Reshaping a minibinder against a flavin reductase

The binder covers a stretch of β-strands and their neighboring loops on a flavin reductase from Actinomycetes. Much of this surface is hydrophobic, with charged residues around its edge. The binder is a 67-residue miniprotein that meets it with two helices.

Target sequence: MTTESLLPARPTVSDDAFRHAMARLPTGVAVVTAQGPGGPVGCTVNAVMSLSLRPPALLVSLAAASRTLEQILDSGSFAVSVLSWDARHLARQFATGTAAQRFDGVSWQPQHGVPVLTAASVAAVCDVSDTAHMFDHTLVAGTVTWTRADERTPTVLYGNGQYEVGR

Starting binder: SSGEDGDDDDEEERQLLRRMASNLLGFAGMIEAEMEERGDHGNPNAQAAVRFLQDHAQENLREAEAV

Backbone model:
Amino acid sequence: MTTESLLPARPTVSDDAFRHAMARLPTGVAVVTAQGPGGPVGCTVNAVMSLSLRPPALLVSLAAASRTLEQILDSGSFAVSVLSWDARHLARQFATGTAAQRFDGVSWQPQHGVPVLTAASVAAVCDVSDTAHMFDHTLVAGTVTWTRADERTPTVLYGNGQYEVGR
Amino acid sequence: SSGEDGDDDDEEERQLLRRMASNLLGFAGMIEAEMEERGDHGNPNAQAAVRFLQDHAQENLREAEAV
């Protein structure tokens, strides 16, 4: 694995925007999405971390066999949508089922060509900067090119497997 | 005095960088525990992932000191 590489396709977000989003990013439940040739793909993740402030960067972990991971690597970009409490049912929906079943009844908008769920209380779009394979997962680092954070209460997963209100 | 708002922002940034480092080190520790649970202490990819996380955590700590 090489050291982190920043490829400037789009400007990164401001320090202030990133700091505000990270203050609202729980150690909780998010959906990682990408644009595939046949439409959006996505899967639930439980590990989204702030990697770097300058450049602003996030880290996600995806199963190595994931179609979402395949499309992230093919397209070079991904989005993270931290689920609001009212949308917590999407955690299971994006953990199971086919790609079509995962997006059934789900509202999303493209940002920089990447699907972002409208149910996200915190969202970010990233350009892939590095990867690291570990066991049956791949860590994906991405520089943040777009963020949104709102006042909706996020969903957090505790170590006992229970979803809770994140605030 | 001048830059008064900057001092409060500097402390907030220091605390953010320290929290980011703590979280990365925590995740590295979880990977190490997984290696132990699997009996796979020599897994080179997992060791590289741990080193990657530790290196970024240390950079965040160095940056916090420089704020």

All structures and binding outcomes here are computed, not measured. Each mutant is compared with the parent sequence, meaning the best design up to that point. Substitutions are always in the binder, and target residues are identified as such.

Does A49F/H56R give the binder better affinity than the parent sequence? Prediction: No, far poorer affinity. In the parent, A49 and H56 on the second helix rest against target M134 and L51. The mutant has no reliable pose. Both replacements are bigger, so crowding is plausible, but either could be responsible.

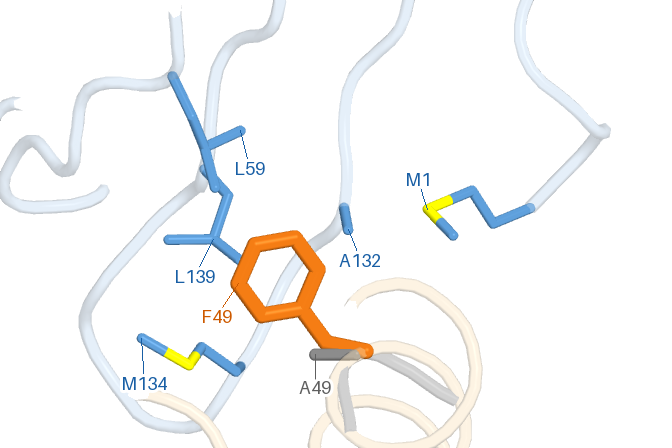
A49F overlaid on the parent's pose near target A132, M134 and L139, with the old side chain gray, the new one orange and target residues blue. The close-ups each come from a single predicted structure, whose polar contacts are dashed; only those that persist from model to model count as bonds in the text.

How is N23W expected to affect binding? Prediction: Likely much impaired. N23, on the first helix, only grazes target M49. With tryptophan there, the binder cannot be placed with confidence, suggesting that this spot suits a large ring poorly.

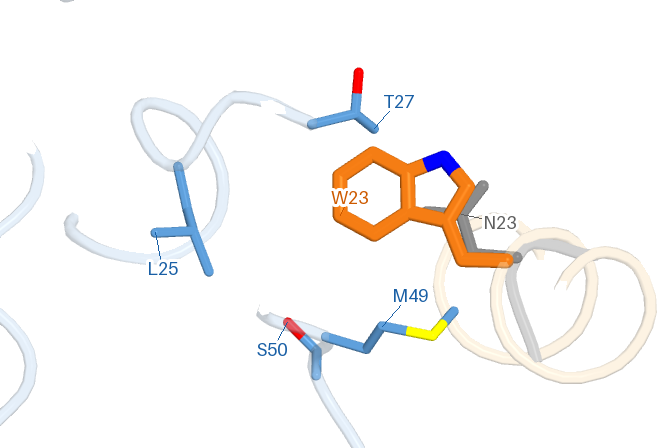
N23W overlaid on the parent's pose near target L25, T27 and M49.

Does M20L/N23E strengthen binding? Prediction: No, binding gets much weaker. M20 lies across target S50, S52 and L53, and branched leucine may not match its flexible reach. But position 23 also gains a charge, and no dependable structure emerges to separate the effects.

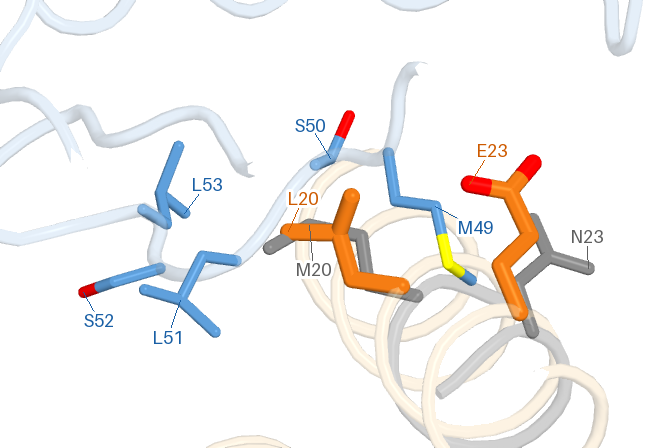
M20L/N23E overlaid on the parent's pose beside target M49 through L53.

Does E13I/M35L improve affinity? Prediction: No, far poorer affinity. E13 forms salt bridges with target R19 and R54, while M35, at the far end of the first helix, touches target F135. The mutant's pose is uncertain, but isoleucine cannot pair with arginine, which may contribute.

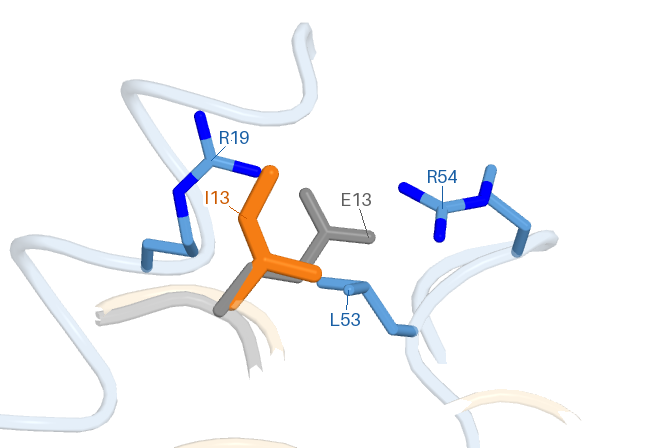
E13I overlaid on the parent's pose near target R19, L53 and R54.

What is the expected outcome of E59K? Prediction: Likely improved binding. E59, on the second helix, has no lasting target contact. Lysine hydrogen-bonds to target S52 and the backbone of target R54, probably because it offers a long-reaching donor that glutamate lacks. Binder F52 and L53 also gain contact with target D130 and L139, respectively. E59K joins the parent sequence.

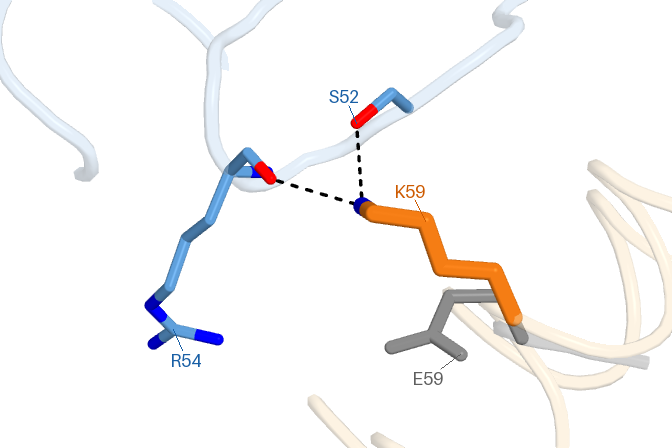
E59K with target S52 and R54.

Does N23E/M30Q strengthen binding? Prediction: Yes, it strengthens binding. E23 only brushes target P26 and M49, and position 30 makes no steady contact before or after. Binder F52 picks up target L59, but the contacts do not really explain the gain. Both substitutions are kept. N23E is evidently acceptable here, which casts suspicion on M20L in the earlier pair.

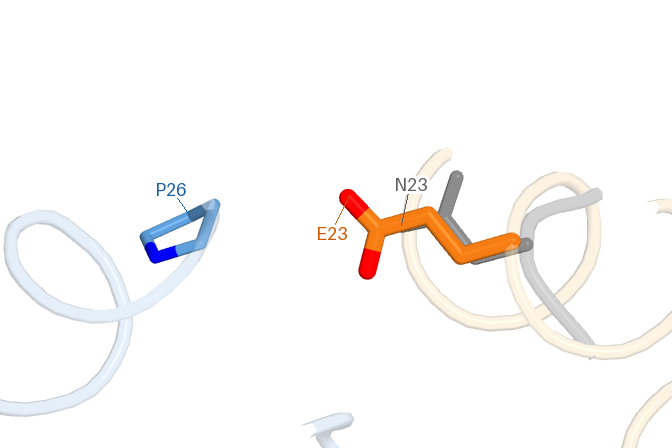
N23E beside target P26.

Does L16D/A49G give better affinity than the parent? Prediction: No, poorer affinity. D16 replaces leucine's packing on target R19 with a salt bridge, and binder E12 pairs with that arginine too, but E13 loses it. G49 gives up alanine's contact with target M134, and glycine may also loosen the helix. New salt bridges do not guarantee a net gain.

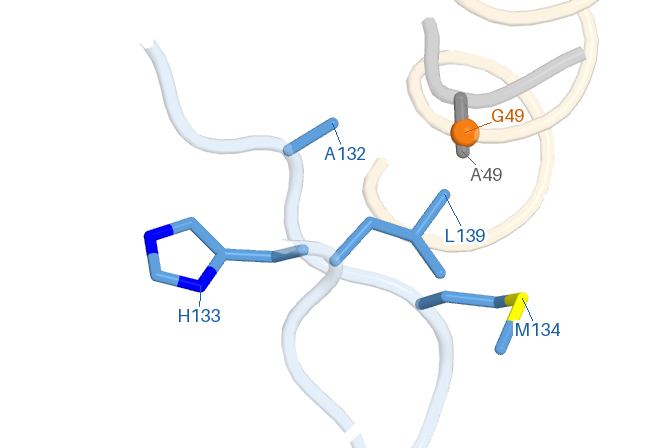
A49G near target A132, H133, M134 and L139.

How should L24F/E34R affect binding? Prediction: Likely much impaired. L24 sits against target M49 and L51, in the middle of the interface, and E34 lies on target F135. No convincing pose is found. Phenylalanine may be too large for leucine's place, though the charge reversal could also matter.

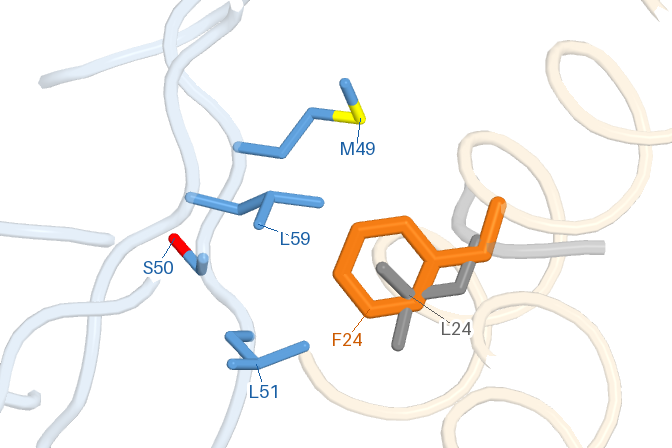
L24F near target M49, L51 and L59.

Does M20L/H56W strengthen binding? Prediction: No, binding gets much weaker. L20 keeps target S50 and S52 but lets go of target L53, while W56 adds target S52 to histidine's contact with target L51. Binder K59 loses its hydrogen bond to that serine, and binder L24 and F52 lose packing on target M49 and L51. The larger ring may be displacing its neighbors, although M20L could share the blame.

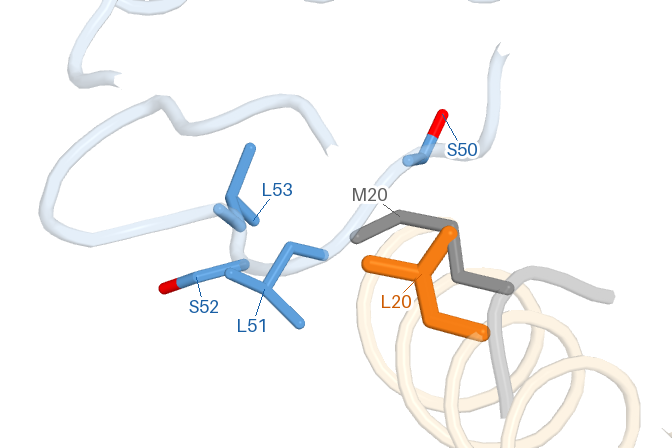
M20L against target S50, L51, S52 and L53.

Does E23W/E34M improve affinity? Prediction: No, far poorer affinity. W23 reaches target L25, and M34 touches target F135 as glutamate did. However, binder E13 and L16 both lose their hold on target R19. Together with N23W, this suggests that tryptophan at 23 disturbs how the first helix sits.

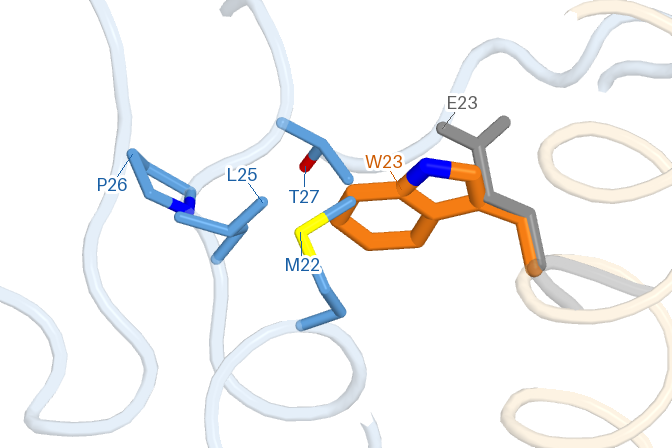
E23W near target M22, L25, P26 and T27, with the old binder overlaid on the new pose.

What is the expected outcome of F27R/N45Q? Prediction: Likely improved binding. F27, on the first helix, contacts target M49, M134 and L139. Arginine keeps only the M49 contact but hydrogen-bonds to target S61, so its long stem and polar tip may suit this mixed patch. Q45 touches target H133 as asparagine did. Neither substitution is isolated, and both enter the parent sequence.

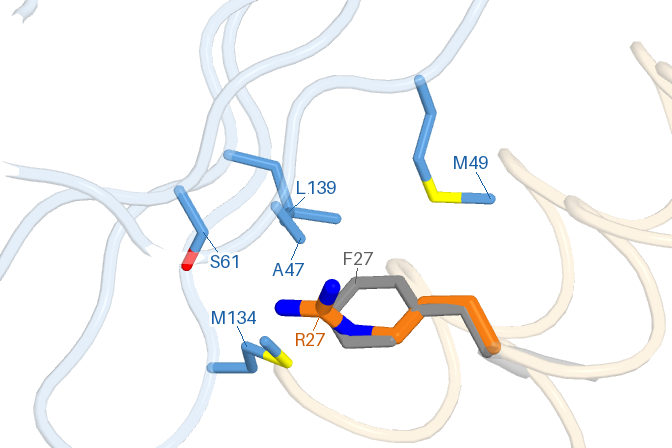
F27R among target M49, S61, M134 and L139.

Does M35F/L53E strengthen binding? Prediction: No, binding gets much weaker. Binder M35 and L53 rest on target F135 and L139, and the mutant has no trustworthy pose. Putting a charge against a leucine is probably costly, though the added bulk at 35 may hurt too.

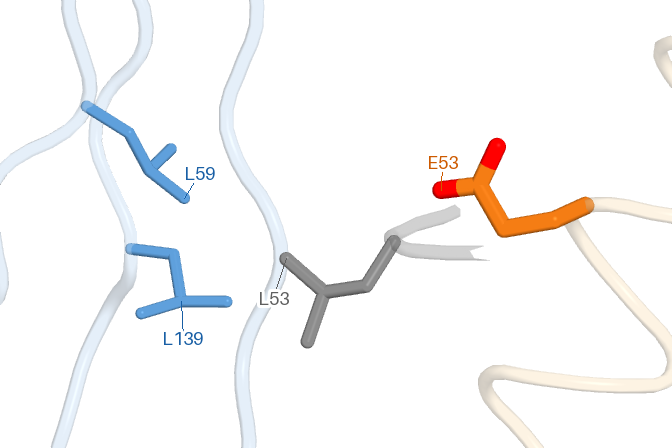
L53E overlaid on the parent's pose near target L59 and L139.

Does L24Q/N60Q give better affinity than the parent? Prediction: No, far poorer affinity. L24 covers target M49 and L51, and N60, on the second helix, hydrogen-bonds to the backbone of that L51. The mutant's placement is unresolved. A polar group in the hydrophobic center, or an amide too long for the backbone bond, could account for it.

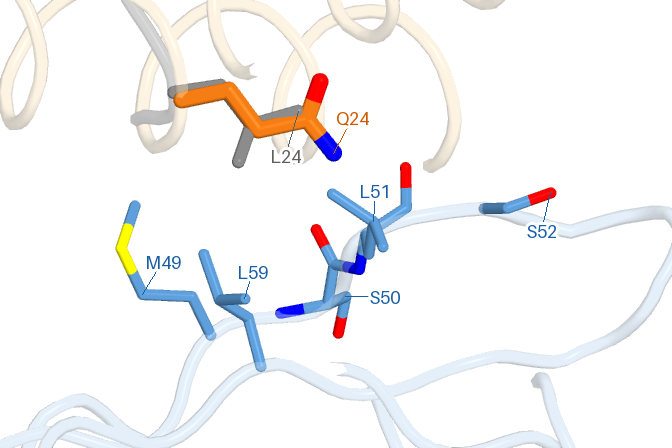
L24Q overlaid on the parent's pose near target M49, L51 and L59.

How is A49I expected to affect binding? Prediction: Likely impaired. In this parent, A49 only skims the target, whereas isoleucine presses on target A132, M134 and L139. Yet binder R27 loses its bond to target S61, and binder N43 and Q45 come away from target F135 and H133. Filling the gap seems to shift the surrounding contacts.

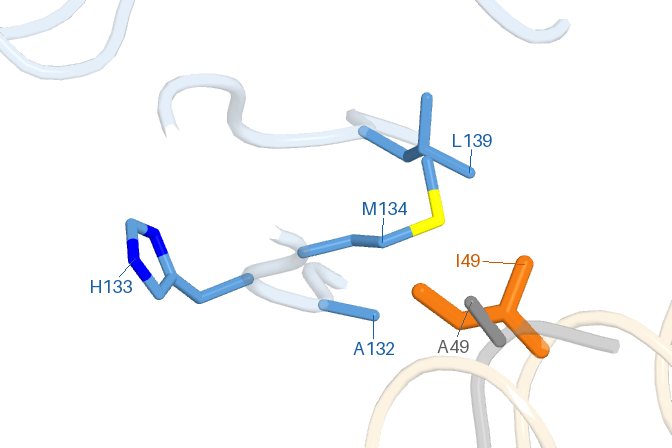
A49I against target A132, H133, M134 and L139.

Does E13N/Q45M strengthen binding? Prediction: No, binding gets much weaker. N13 still touches target L53 and hydrogen-bonds to target R19, but the salt bridge to target R54 is gone. M45 keeps the contact with target H133, while binder N43 loses target F135. As with E13I, the missing charge is a plausible cause, though not an isolated one.

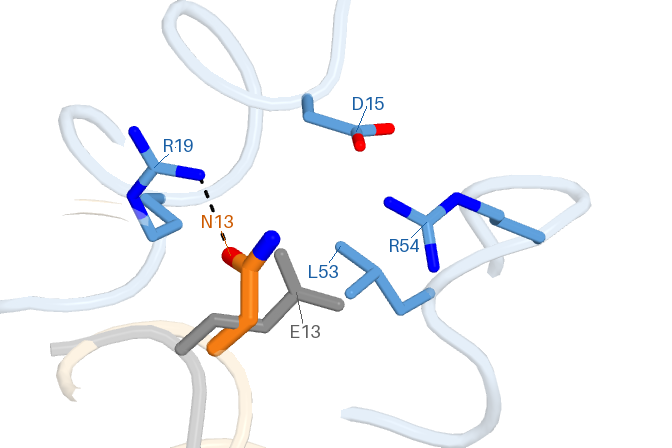
E13N near target R19, L53 and R54.

Does R27F/K59E improve affinity? Prediction: No, poorer affinity. Both positions return to their starting residues. F27 regains target M134 and L139, but the hydrogen bonds to target S61, S52 and the R54 backbone disappear. This agrees with the earlier benefit of K59 without settling how much R27 adds.

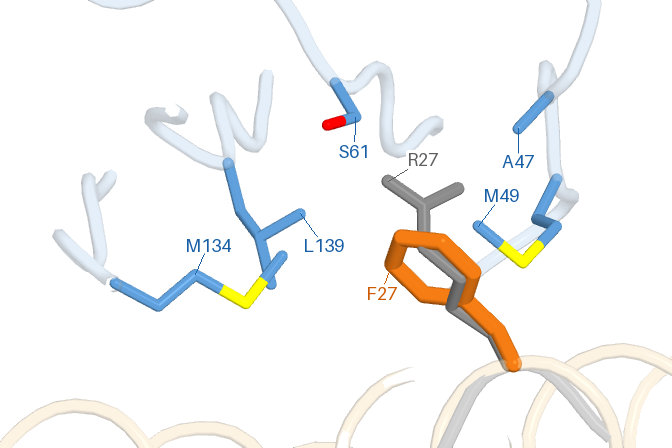
R27F near target M49, S61, M134 and L139, with the old binder overlaid on the new pose.

What is the expected outcome of D9W/E34I? Prediction: Likely impaired binding. Binder D9 and E34 lie near like charges, target D16 and D136, so removing them looks attractive. But W9 only glances off target R19, I34 simply keeps the contact with target F135, and binder R27 loses its bond to target S61. Any relief from repulsion appears to be outweighed.

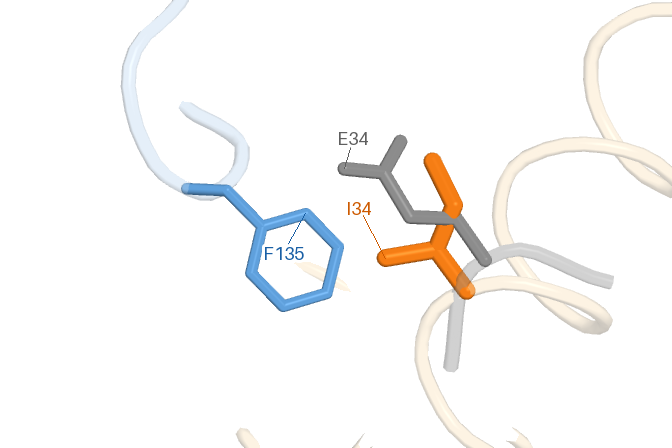
E34I beside target F135.

Does E23I/L53F strengthen binding? Prediction: No, binding gets much weaker. E23 has only slight contact with target M49, and binder L53 sits against target L139. The mutant yields no credible pose. Position 23 may prefer a polar residue, or phenylalanine may fit poorly where leucine sits.

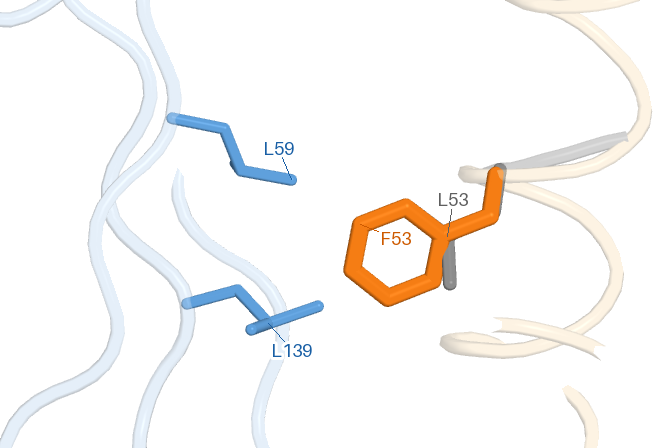
L53F overlaid on the parent's pose near target L59 and L139.

The best design carries N23E/F27R/M30Q/N45Q/E59K. Its modelled interface is confident, and it is predicted to bind far better than the starting binder.

Final binder: SSGEDGDDDDEEERQLLRRMASELLGRAGQIEAEMEERGDHGNPQAQAAVRFLQDHAQKNLREAEAV

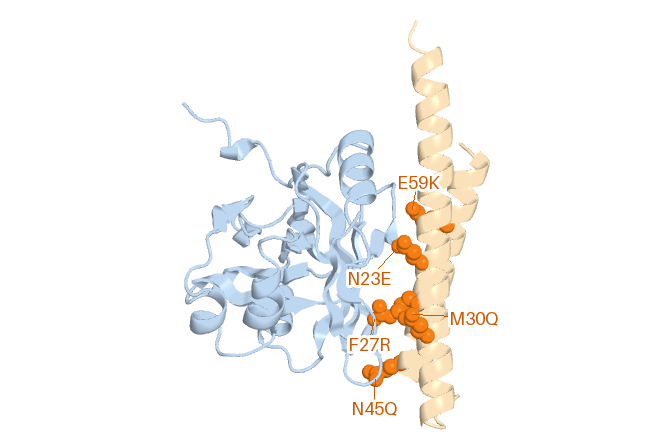
The final complex, with the target pale blue, the binder pale orange and side chains that differ from the start as orange spheres.

So what does this target want? The predictions favor a hydrophobic center of modestly sized side chains: binder M20 over target S50 and S52, L24 on target M49 and L51, and L53 on target L139, with a small alanine at 49. Binder F52 and H56 also cover target L51, while I31 meets target M134, and M35 and its neighbors surround target F135.

Around that center, they favor polar side chains that reach a partner. K59, which bonds to target S52 and the R54 backbone, has the clearest support. The best design also has R27 reaching target S61, N60 bonding to the backbone of target L51, and acidic E13 and E63 pairing with target R54.

The predictions disfavor tryptophan at 23 and isoleucine at 49. More tentatively, since the evidence comes from paired substitutions, they argue against extra bulk at 24, 53 or 56, polar residues at 24 or 53, leucine at 20, and removing the charge at 13. On this surface, a new contact can easily cost better ones nearby.